The target is a pentacotripeptide-repeat region of PRORP domain-containing protein from Selaginella moellendorffii: MVAAYGYNGQGKAGLMVFHRMVMEGVEPDDILYICVLCLCGHAGLYKDGLEEYLSLQGDFGMVPTMEHFVCVADLLGRAGHTSQAQELLESMPFDADGTAWKLLLTNCKLHGDFGRAEIFGEKLLKASPQASATYVLLSHLYRERNLKSSS

The starting design is a 94-residue minibinder: SPNYSPSVRKKLIRLKALLKLGPENLRDGDLAEYNSRRPGLQGKEALAAAIEIIESAIVAVRNNPESDDPEAAAEYIASAERLRDEFRAALARQ

In silico complex, binder last:
């Protein structure tokens, strides 16, 4: 049920279904929390998503998986908290793949964080050294930075 | 955070879920399709059950006055009492 709401772009309704399950005494598992964090990310529900991430560990004593960390990093990056997203991916007990760094690079471009865009782009190049899309993305970011700094 | 027993912690978790839902989402609001596919307490019965959950949480917190942060416990109780009043008002409109 919760995943279907996220898939259909009904993130707020899906989150309310999750809250009803918890109110009824259902203890969430890792998969349910992945669904909740993903629906928050798709719906742009940054504060709700962060609260549920904290509840995962604080209320239910769960240990975040790789998928949980990537969802939260994307939530943070979409909200413009790109330094916190970087810290999360660097401190988690997993190695982030190119998909995770590409998500954060896109978020940094969206918010004009050119310093972190360079960092994430270098990490993406190391993870996917032959990806031509990375070079295109970085060239657009360097062009935008140079226009702002050369005035 | 206060160091509550597992049974008290479960009540507080359910209270937090009710705070996020609000009385309108227990009635019919955005959950109408879920409620029709998952038969359970709805309408007046769901609101009454929610009030019982809230009151149980209030009692549980009051019975643990030696928590590490008694001002936080008082704030929880005050918030729970406001939420209970919202649910009672919603029940009366049914």
């Amino acid at each position: 049920m919760v995943a279907a709401y996220g898939y259909n772009g009904q993130g707020k309704a899906g989150l309310m279904v999750f809250h009803r399950m918890v109110m009824e005494g259902v203890e969430p598992d890792d998969i349910l929390y992945i669904c909740v964090l993903c629906l928050c990310g798709h719906a742009g529900l940054y504060k709700d998503g962060l609260e549920e991430y904290l509840s995962l560990q604080g209320d239910f004593g769960m240990v975040p998986t790789m998928e949980h960390f990537v969802c939260v990093a994307d939530l943070l990056g979409r909200a413009g908290h790109t330094s916190q997203a970087q810290e999360l991916l660097e401190s988690m007990p997993f190695d982030a793949d190119g998909t995770a760094w590409k998500l954060l690079l896109t978020n940094c471009k969206l918010h004009g964080d050119f310093g972190r865009a360079e960092i994430f782009g270098e990490k993406l190049l190391k993870a996917s050294p032959q990806a031509s899309a990375t070079y295109v993305l970085l060239s657009h970011l360097y062009r935008e930075r140079n226009l702002k700094s050369s005035s | 955070s206060p160091n509550y027993s597992p049974s008290v912690r479960k009540k507080l978790i359910r209270l937090k879920a009710l705070l996020k839902l609000g009385p309108e989402n227990l009635r019919d609001g955005d959950l109408a399709e879920y409620n029709s596919r998952r038969p359970g307490l709805q309408g007046k019965e769901a609101l009454a059950a929610a009030i019982e959950i809230i009151e149980s949480a209030i009692v549980a917190v009051r019975n643990n006055p030696e928590s590490d942060d008694p001002e936080a416990a008082a704030e929880y109780i005050a918030s729970a009492e406001r939420l209970r009043d919202e649910f009672r008002a919603a029940l009366a409109r049914q």

The site is mostly helical. Target M16, V22, M23 and F60 offer nonpolar surface around H19, with basic K12 and R20 and acidic E27, E52 and D59 nearby. The binder's first helix lays I13, A17, L18 and L21 against this surface, while its K16 and K20 pair with target D59 and E52.

Every structure and outcome here comes from computation, with nothing measured. Each step alters the best design so far, called the incumbent.

Q: If we swap P to A at position 39, does the binder hold the target any differently?

A: Yes, it is predicted to hold better, and becomes the incumbent. Neither residue, in helix 2, steadily touches the target. The binder shifts: its K20 meets target E51, its K16 loses a hydrogen bond to target S55, and its L21 and L31 leave target M16. Alanine suits helices better than proline, so the benefit may be structural.

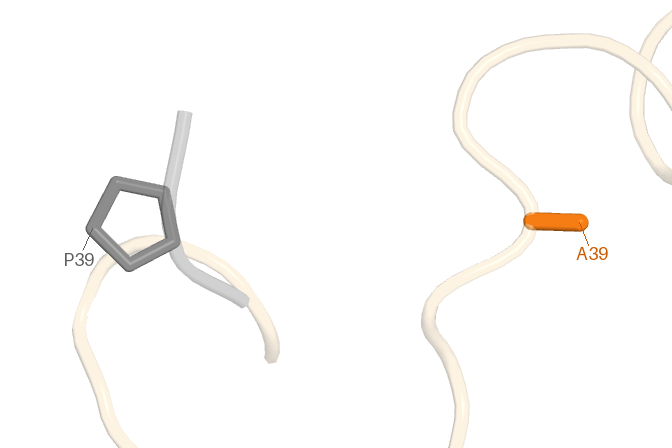
P to A at position 39, with the old binder overlaid on the new pose, the old side chain gray and the new orange; target residues, otherwise blue, are too distant to appear. Only one of the repeated predictions is pictured each time, with dashes for its possible hydrogen bonds; some don't hold up in repeat predictions, and the text doesn't count them.

Q: How does binding fare with A to L at position 17 and K to Q at position 20?

A: Predicted binding is greatly impaired, with no reliable placement of the binder. Its A17 sat against target V22 and M23, and its K20 paired with target E51 and E52. Added bulk, lost charge or both could be responsible.

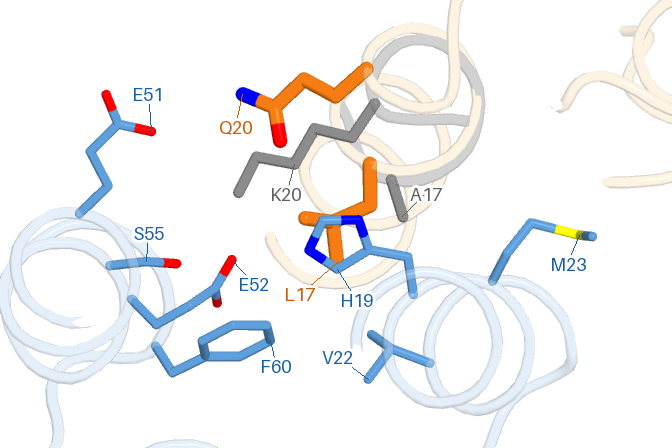
A to L at position 17 and K to Q at position 20, near target H19, V22, M23, E51 and E52.

Q: Would you keep or drop E to R at position 81?

A: Either way; predicted binding hardly moves, and the incumbent stays. This helix 4 position makes no lasting target contact with either charge.

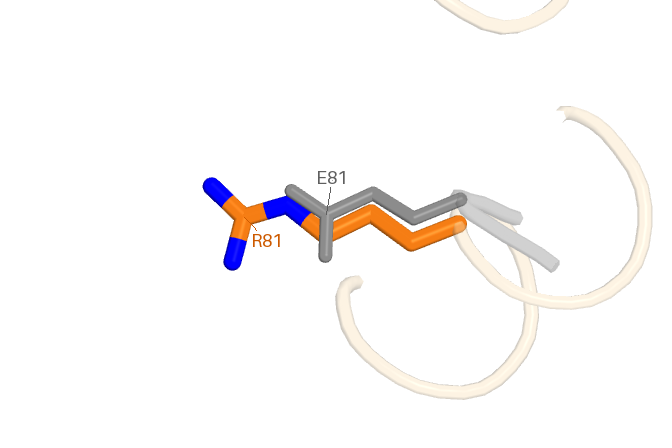
E to R at position 81, with no target residue close enough to draw.

Q: Does swapping K to E at position 16 and L to G at position 18 alter the binder's hold?

A: Yes, the modelled hold is far worse, and no convincing complex forms. Binder K16 paired with target D59, which glutamate would probably repel. Binder L18 rested on target M23, and glycine both removes that side chain and tends to loosen helices. Their effects cannot be separated here.

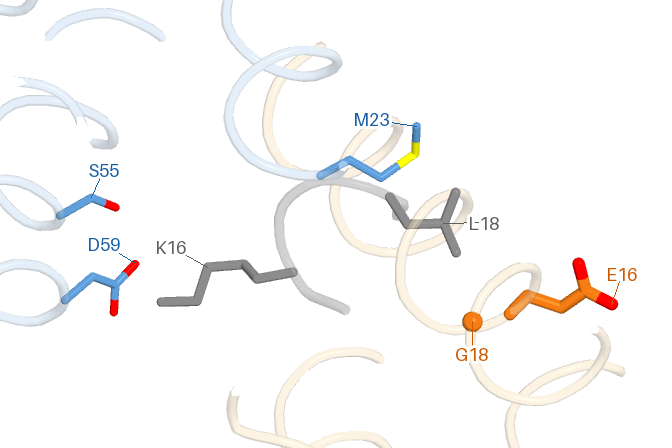
K to E at position 16 and L to G at position 18, overlaid on the earlier pose beside target M23, S55 and D59.

Q: What is the binding outcome of S to N at position 79 with E to R at position 81?

A: Predicted binding improves, and both changes enter the incumbent. Neither helix 4 position has a steady target contact before or after, but binder A17 now reaches target H19, and binder D30 forms a salt bridge with target R20. Since R81 alone made little difference, N79 or the combination probably helps indirectly.

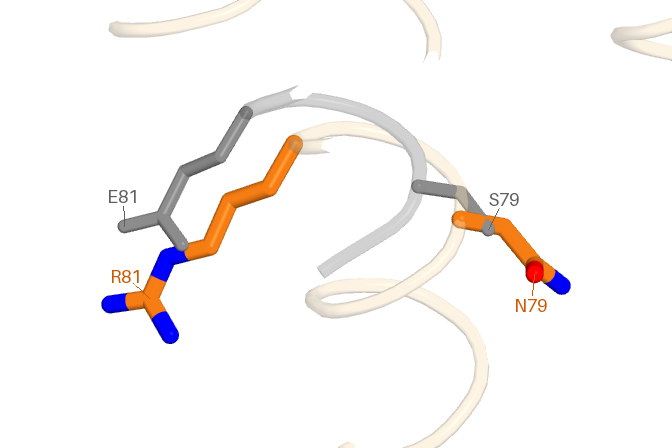
S to N at position 79 and E to R at position 81, with no target residue in range.

Q: Should R to E at position 27 be kept or dropped?

A: Drop it; computed binding suffers. In helix 2, binder R27 sat near the like charge of target R20, and glutamate turns that into a salt bridge. Meanwhile, binder R14 loses its contact with target G25. The contacts do not clearly explain why an apparently better charge pairing does worse.

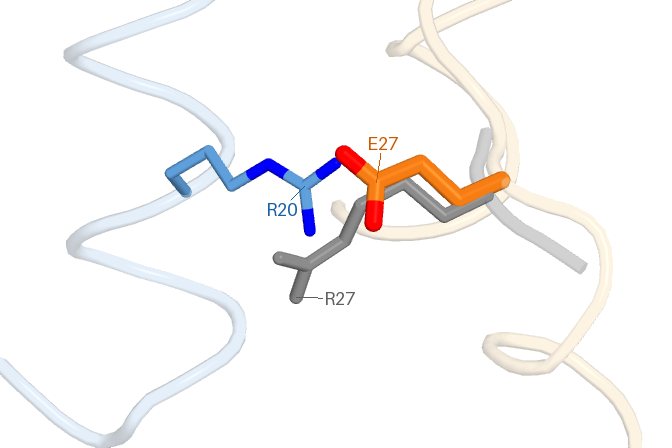
R to E at position 27, beside target R20.

Q: With N to Y at position 25, does the binder hold on any differently?

A: Not really; the prediction is about the same, so the incumbent stands. Both helix 2 residues lie against target M16 and hydrogen-bond to target R20 through the backbone, which may explain why the side chain matters little here.

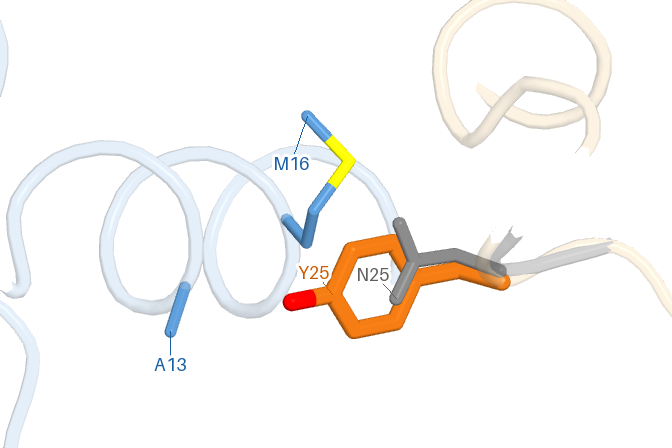
N to Y at position 25, near target A13 and M16.

Q: How would you characterise binding after K to T at position 10?

A: It is predicted to be impaired, so K10 stays. This helix 1 lysine forms a salt bridge with E27 in a target loop. Threonine, short and uncharged, makes no persistent contact, and the missing pair is the likely cost.

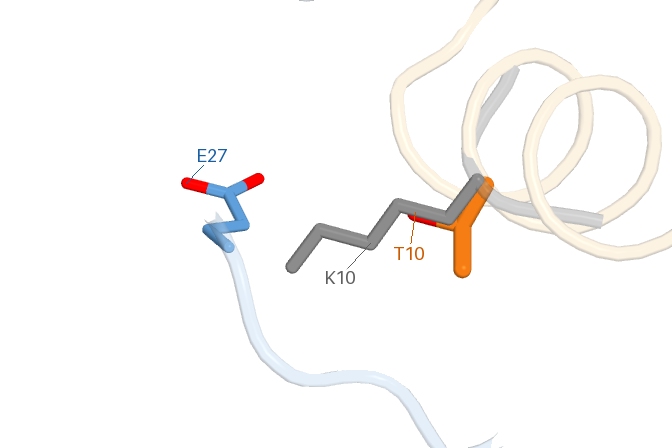
K to T at position 10, beside target E27.

Q: Do we keep or drop K to R at position 20?

A: Drop it; binding is expected to suffer. Arginine preserves the packing against target H19 and the salt bridges to E51 and E52, adding a hydrogen bond to target S55. However, it no longer packs against E51, binder L21 leaves target H19, and binder D30 parts from target R20. The larger charged group may unsettle the surrounding fit.

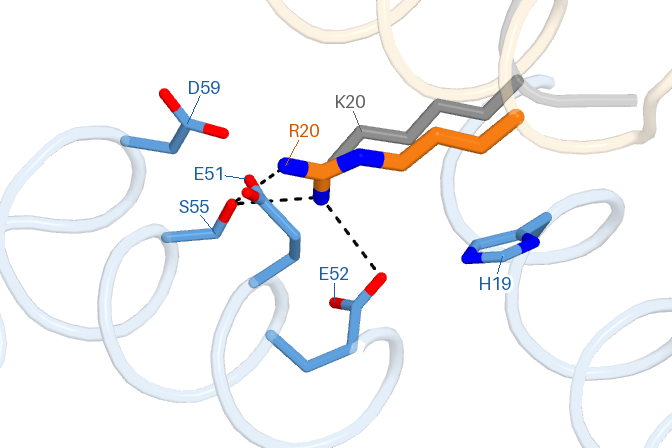
K to R at position 20, among target H19, E51, E52, S55 and D59.

Q: If we swap L to M at position 18 and N to S at position 25, does the hold differ?

A: Yes, it is predicted to weaken greatly. Binder L18 touched target M23, while binder N25 engaged target M16 and R20. The binder shifts, and neither replacement keeps a steady contact. Either change could be the cause.

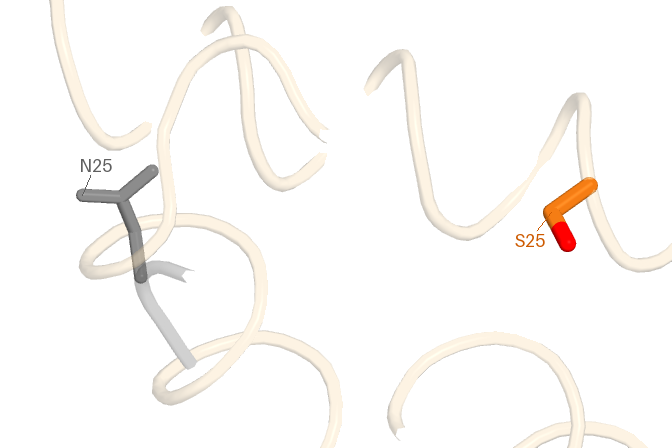
N to S at position 25, with the old binder overlaid on the new pose and no target residue nearby.

Q: What happens to binding with I to Y at position 13 and R to E at position 27?

A: Computed binding is severely impaired, leaving the binder's placement uncertain. Its I13 nestled against target D59 and F60, where a large, polar-tipped ring may fit poorly. The change at 27, near target R20, did less harm alone, which suggests that tyrosine adds to the damage.

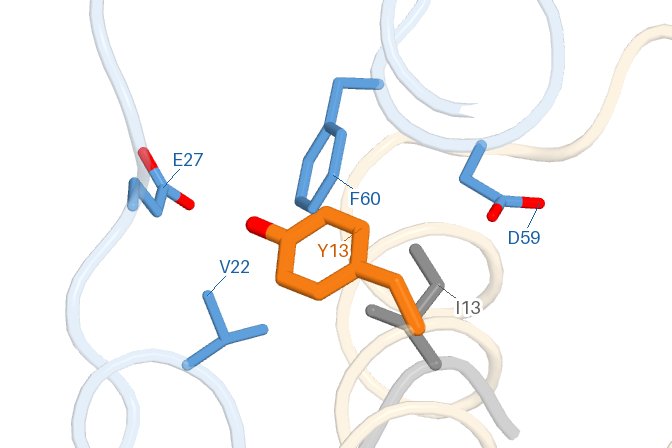
I to Y at position 13, near target V22, E27, D59 and F60.

Q: Would you keep or drop R to S at position 14 together with L to N at position 21?

A: Drop them; predicted binding suffers badly, and no dependable pose emerges. Binder R14 lay against target M23 and G25, and binder L21 against target M16, H19 and R20. Small polar replacements probably cover this surface poorly, though neither is tested alone.

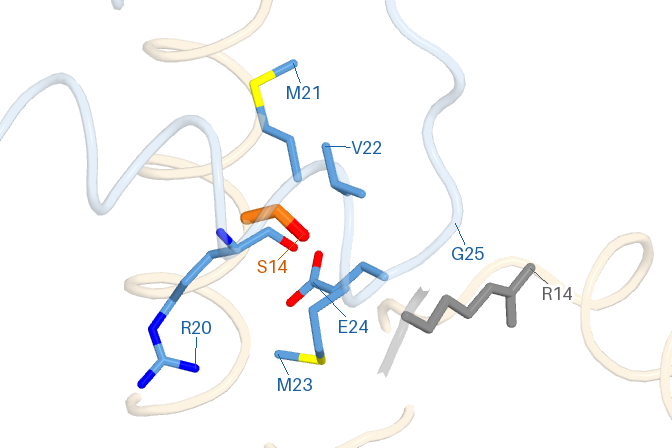
R to S at position 14, overlaid on the earlier pose beside target R20 through G25.

Q: What is the binding outcome of A to F at position 17?

A: Modelled binding is impaired, and alanine stays. Phenylalanine retains contact with target H19, V22 and M23 and also reaches target F18 and F60, but binder K20 loses its salt bridge to target E51. The ring may disturb the seating of helix 1 despite touching more of the target.

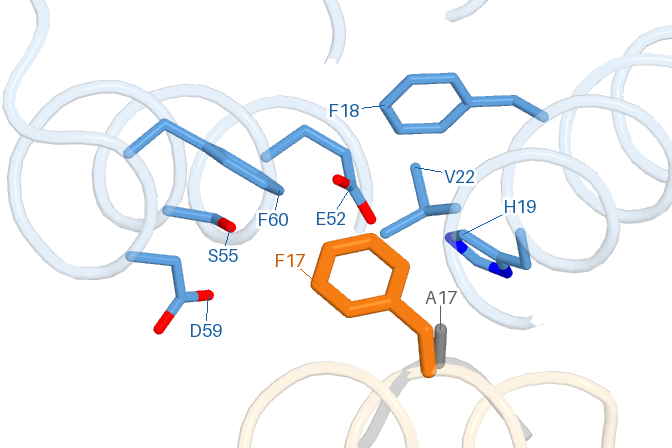
A to F at position 17, with target F18, H19, V22 and F60 among its neighbours.

Q: Does the binder hold differently with K to E at position 16 and R to L at position 27?

A: Yes, its predicted hold is much poorer, with no trustworthy bound arrangement. The changes remove the binder's like charge near target R20 but replace its lysine facing target D59 with an acid. Both variants carrying E16 fare badly, which points to repulsion, although each has another change.

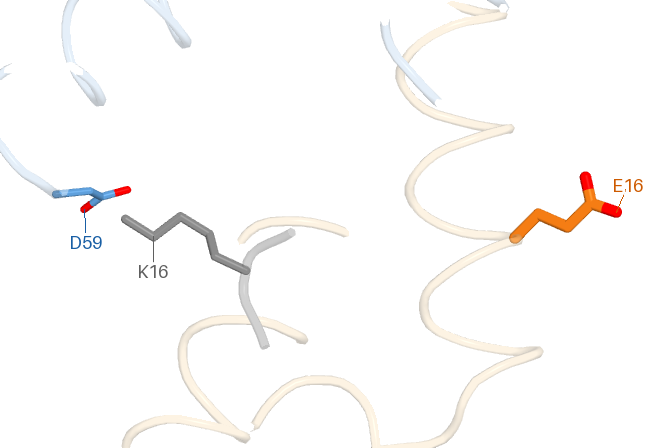
K to E at position 16, overlaid on the earlier pose beside target D59.

Q: Is I to L at position 13 one to keep or drop?

A: Drop it; binding is predicted to suffer. Both residues rest against target D59 and F60, and binder K16 even gains packing against D59. The contacts leave the loss unexplained, though isoleucine's branching may fit better.

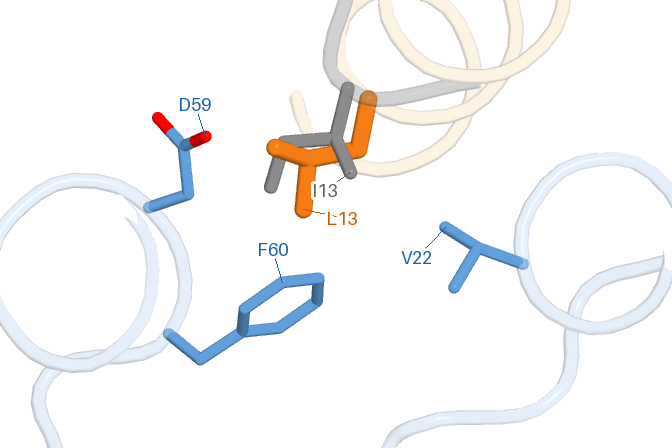
I to L at position 13, near target V22, D59 and F60.

Q: If we swap G to A at position 22, does the binder hold any differently?

A: Yes, it is expected to hold better, and becomes the incumbent. Neither loop residue steadily contacts the target. However, binder L21 and N79 now meet target M23, and binder E24 pairs with target K12. In exchange, binder K20 loses its salt bridge to target E51, and binder N25 releases target M16 and R20. Alanine may restrict the loop and so adjust the neighbouring helices.

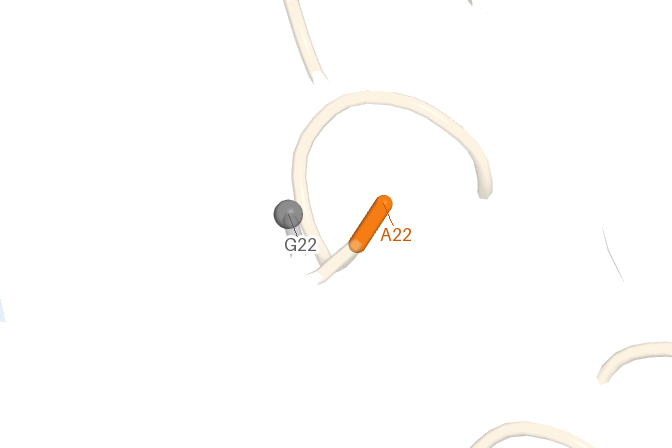
G to A at position 22, with no target residue near enough to show.

The best design overall is predicted to bind far better than the start, in a confidently modelled complex: SPNYSPSVRKKLIRLKALLKLAPENLRDGDLAEYNSRRAGLQGKEALAAAIEIIESAIVAVRNNPESDDPEAAAEYIANARRLRDEFRAALARQ

It carries P to A at position 39, S to N at position 79, E to R at position 81 and G to A at position 22.

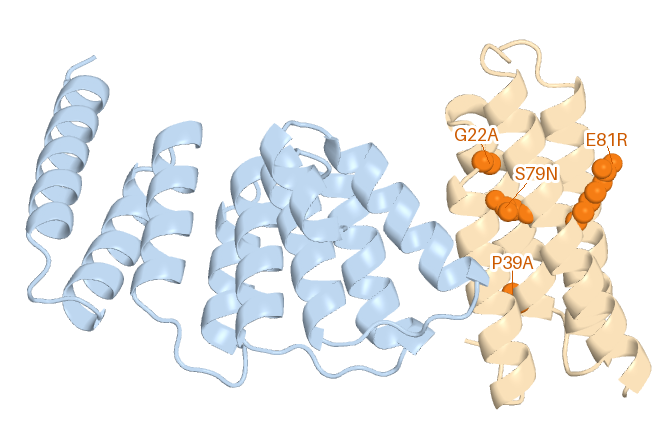
The whole final complex, with the target pale blue, the binder pale orange and the side chains that differ from the start as orange spheres.

The predictions favor an interface carried by binder helix 1, with closely fitted nonpolar side chains: isoleucine at 13 against target D59 and F60, small alanine at 17 against target H19, V22 and M23, and leucines at 18 and 21 around target M23, which binder R14 also covers. They favor lysines at binder positions 10, 16 and 20, facing target E27, D59 and E52 respectively. The evidence for positions 14, 16, 18 and 21 comes only from paired changes. Beyond this helix, binder E24 and E75 complement target K12 and R20.

The predictions argue against bulk at binder position 17, reshaping 13, replacing those lysines (even with arginine at 20), and assuming that a new salt bridge must help, as glutamate at 27 illustrates. They favor preserving the contact helix and adjusting its surroundings: every improvement comes from positions that had no steady target contact, including alanines in place of a helical proline and a loop glycine.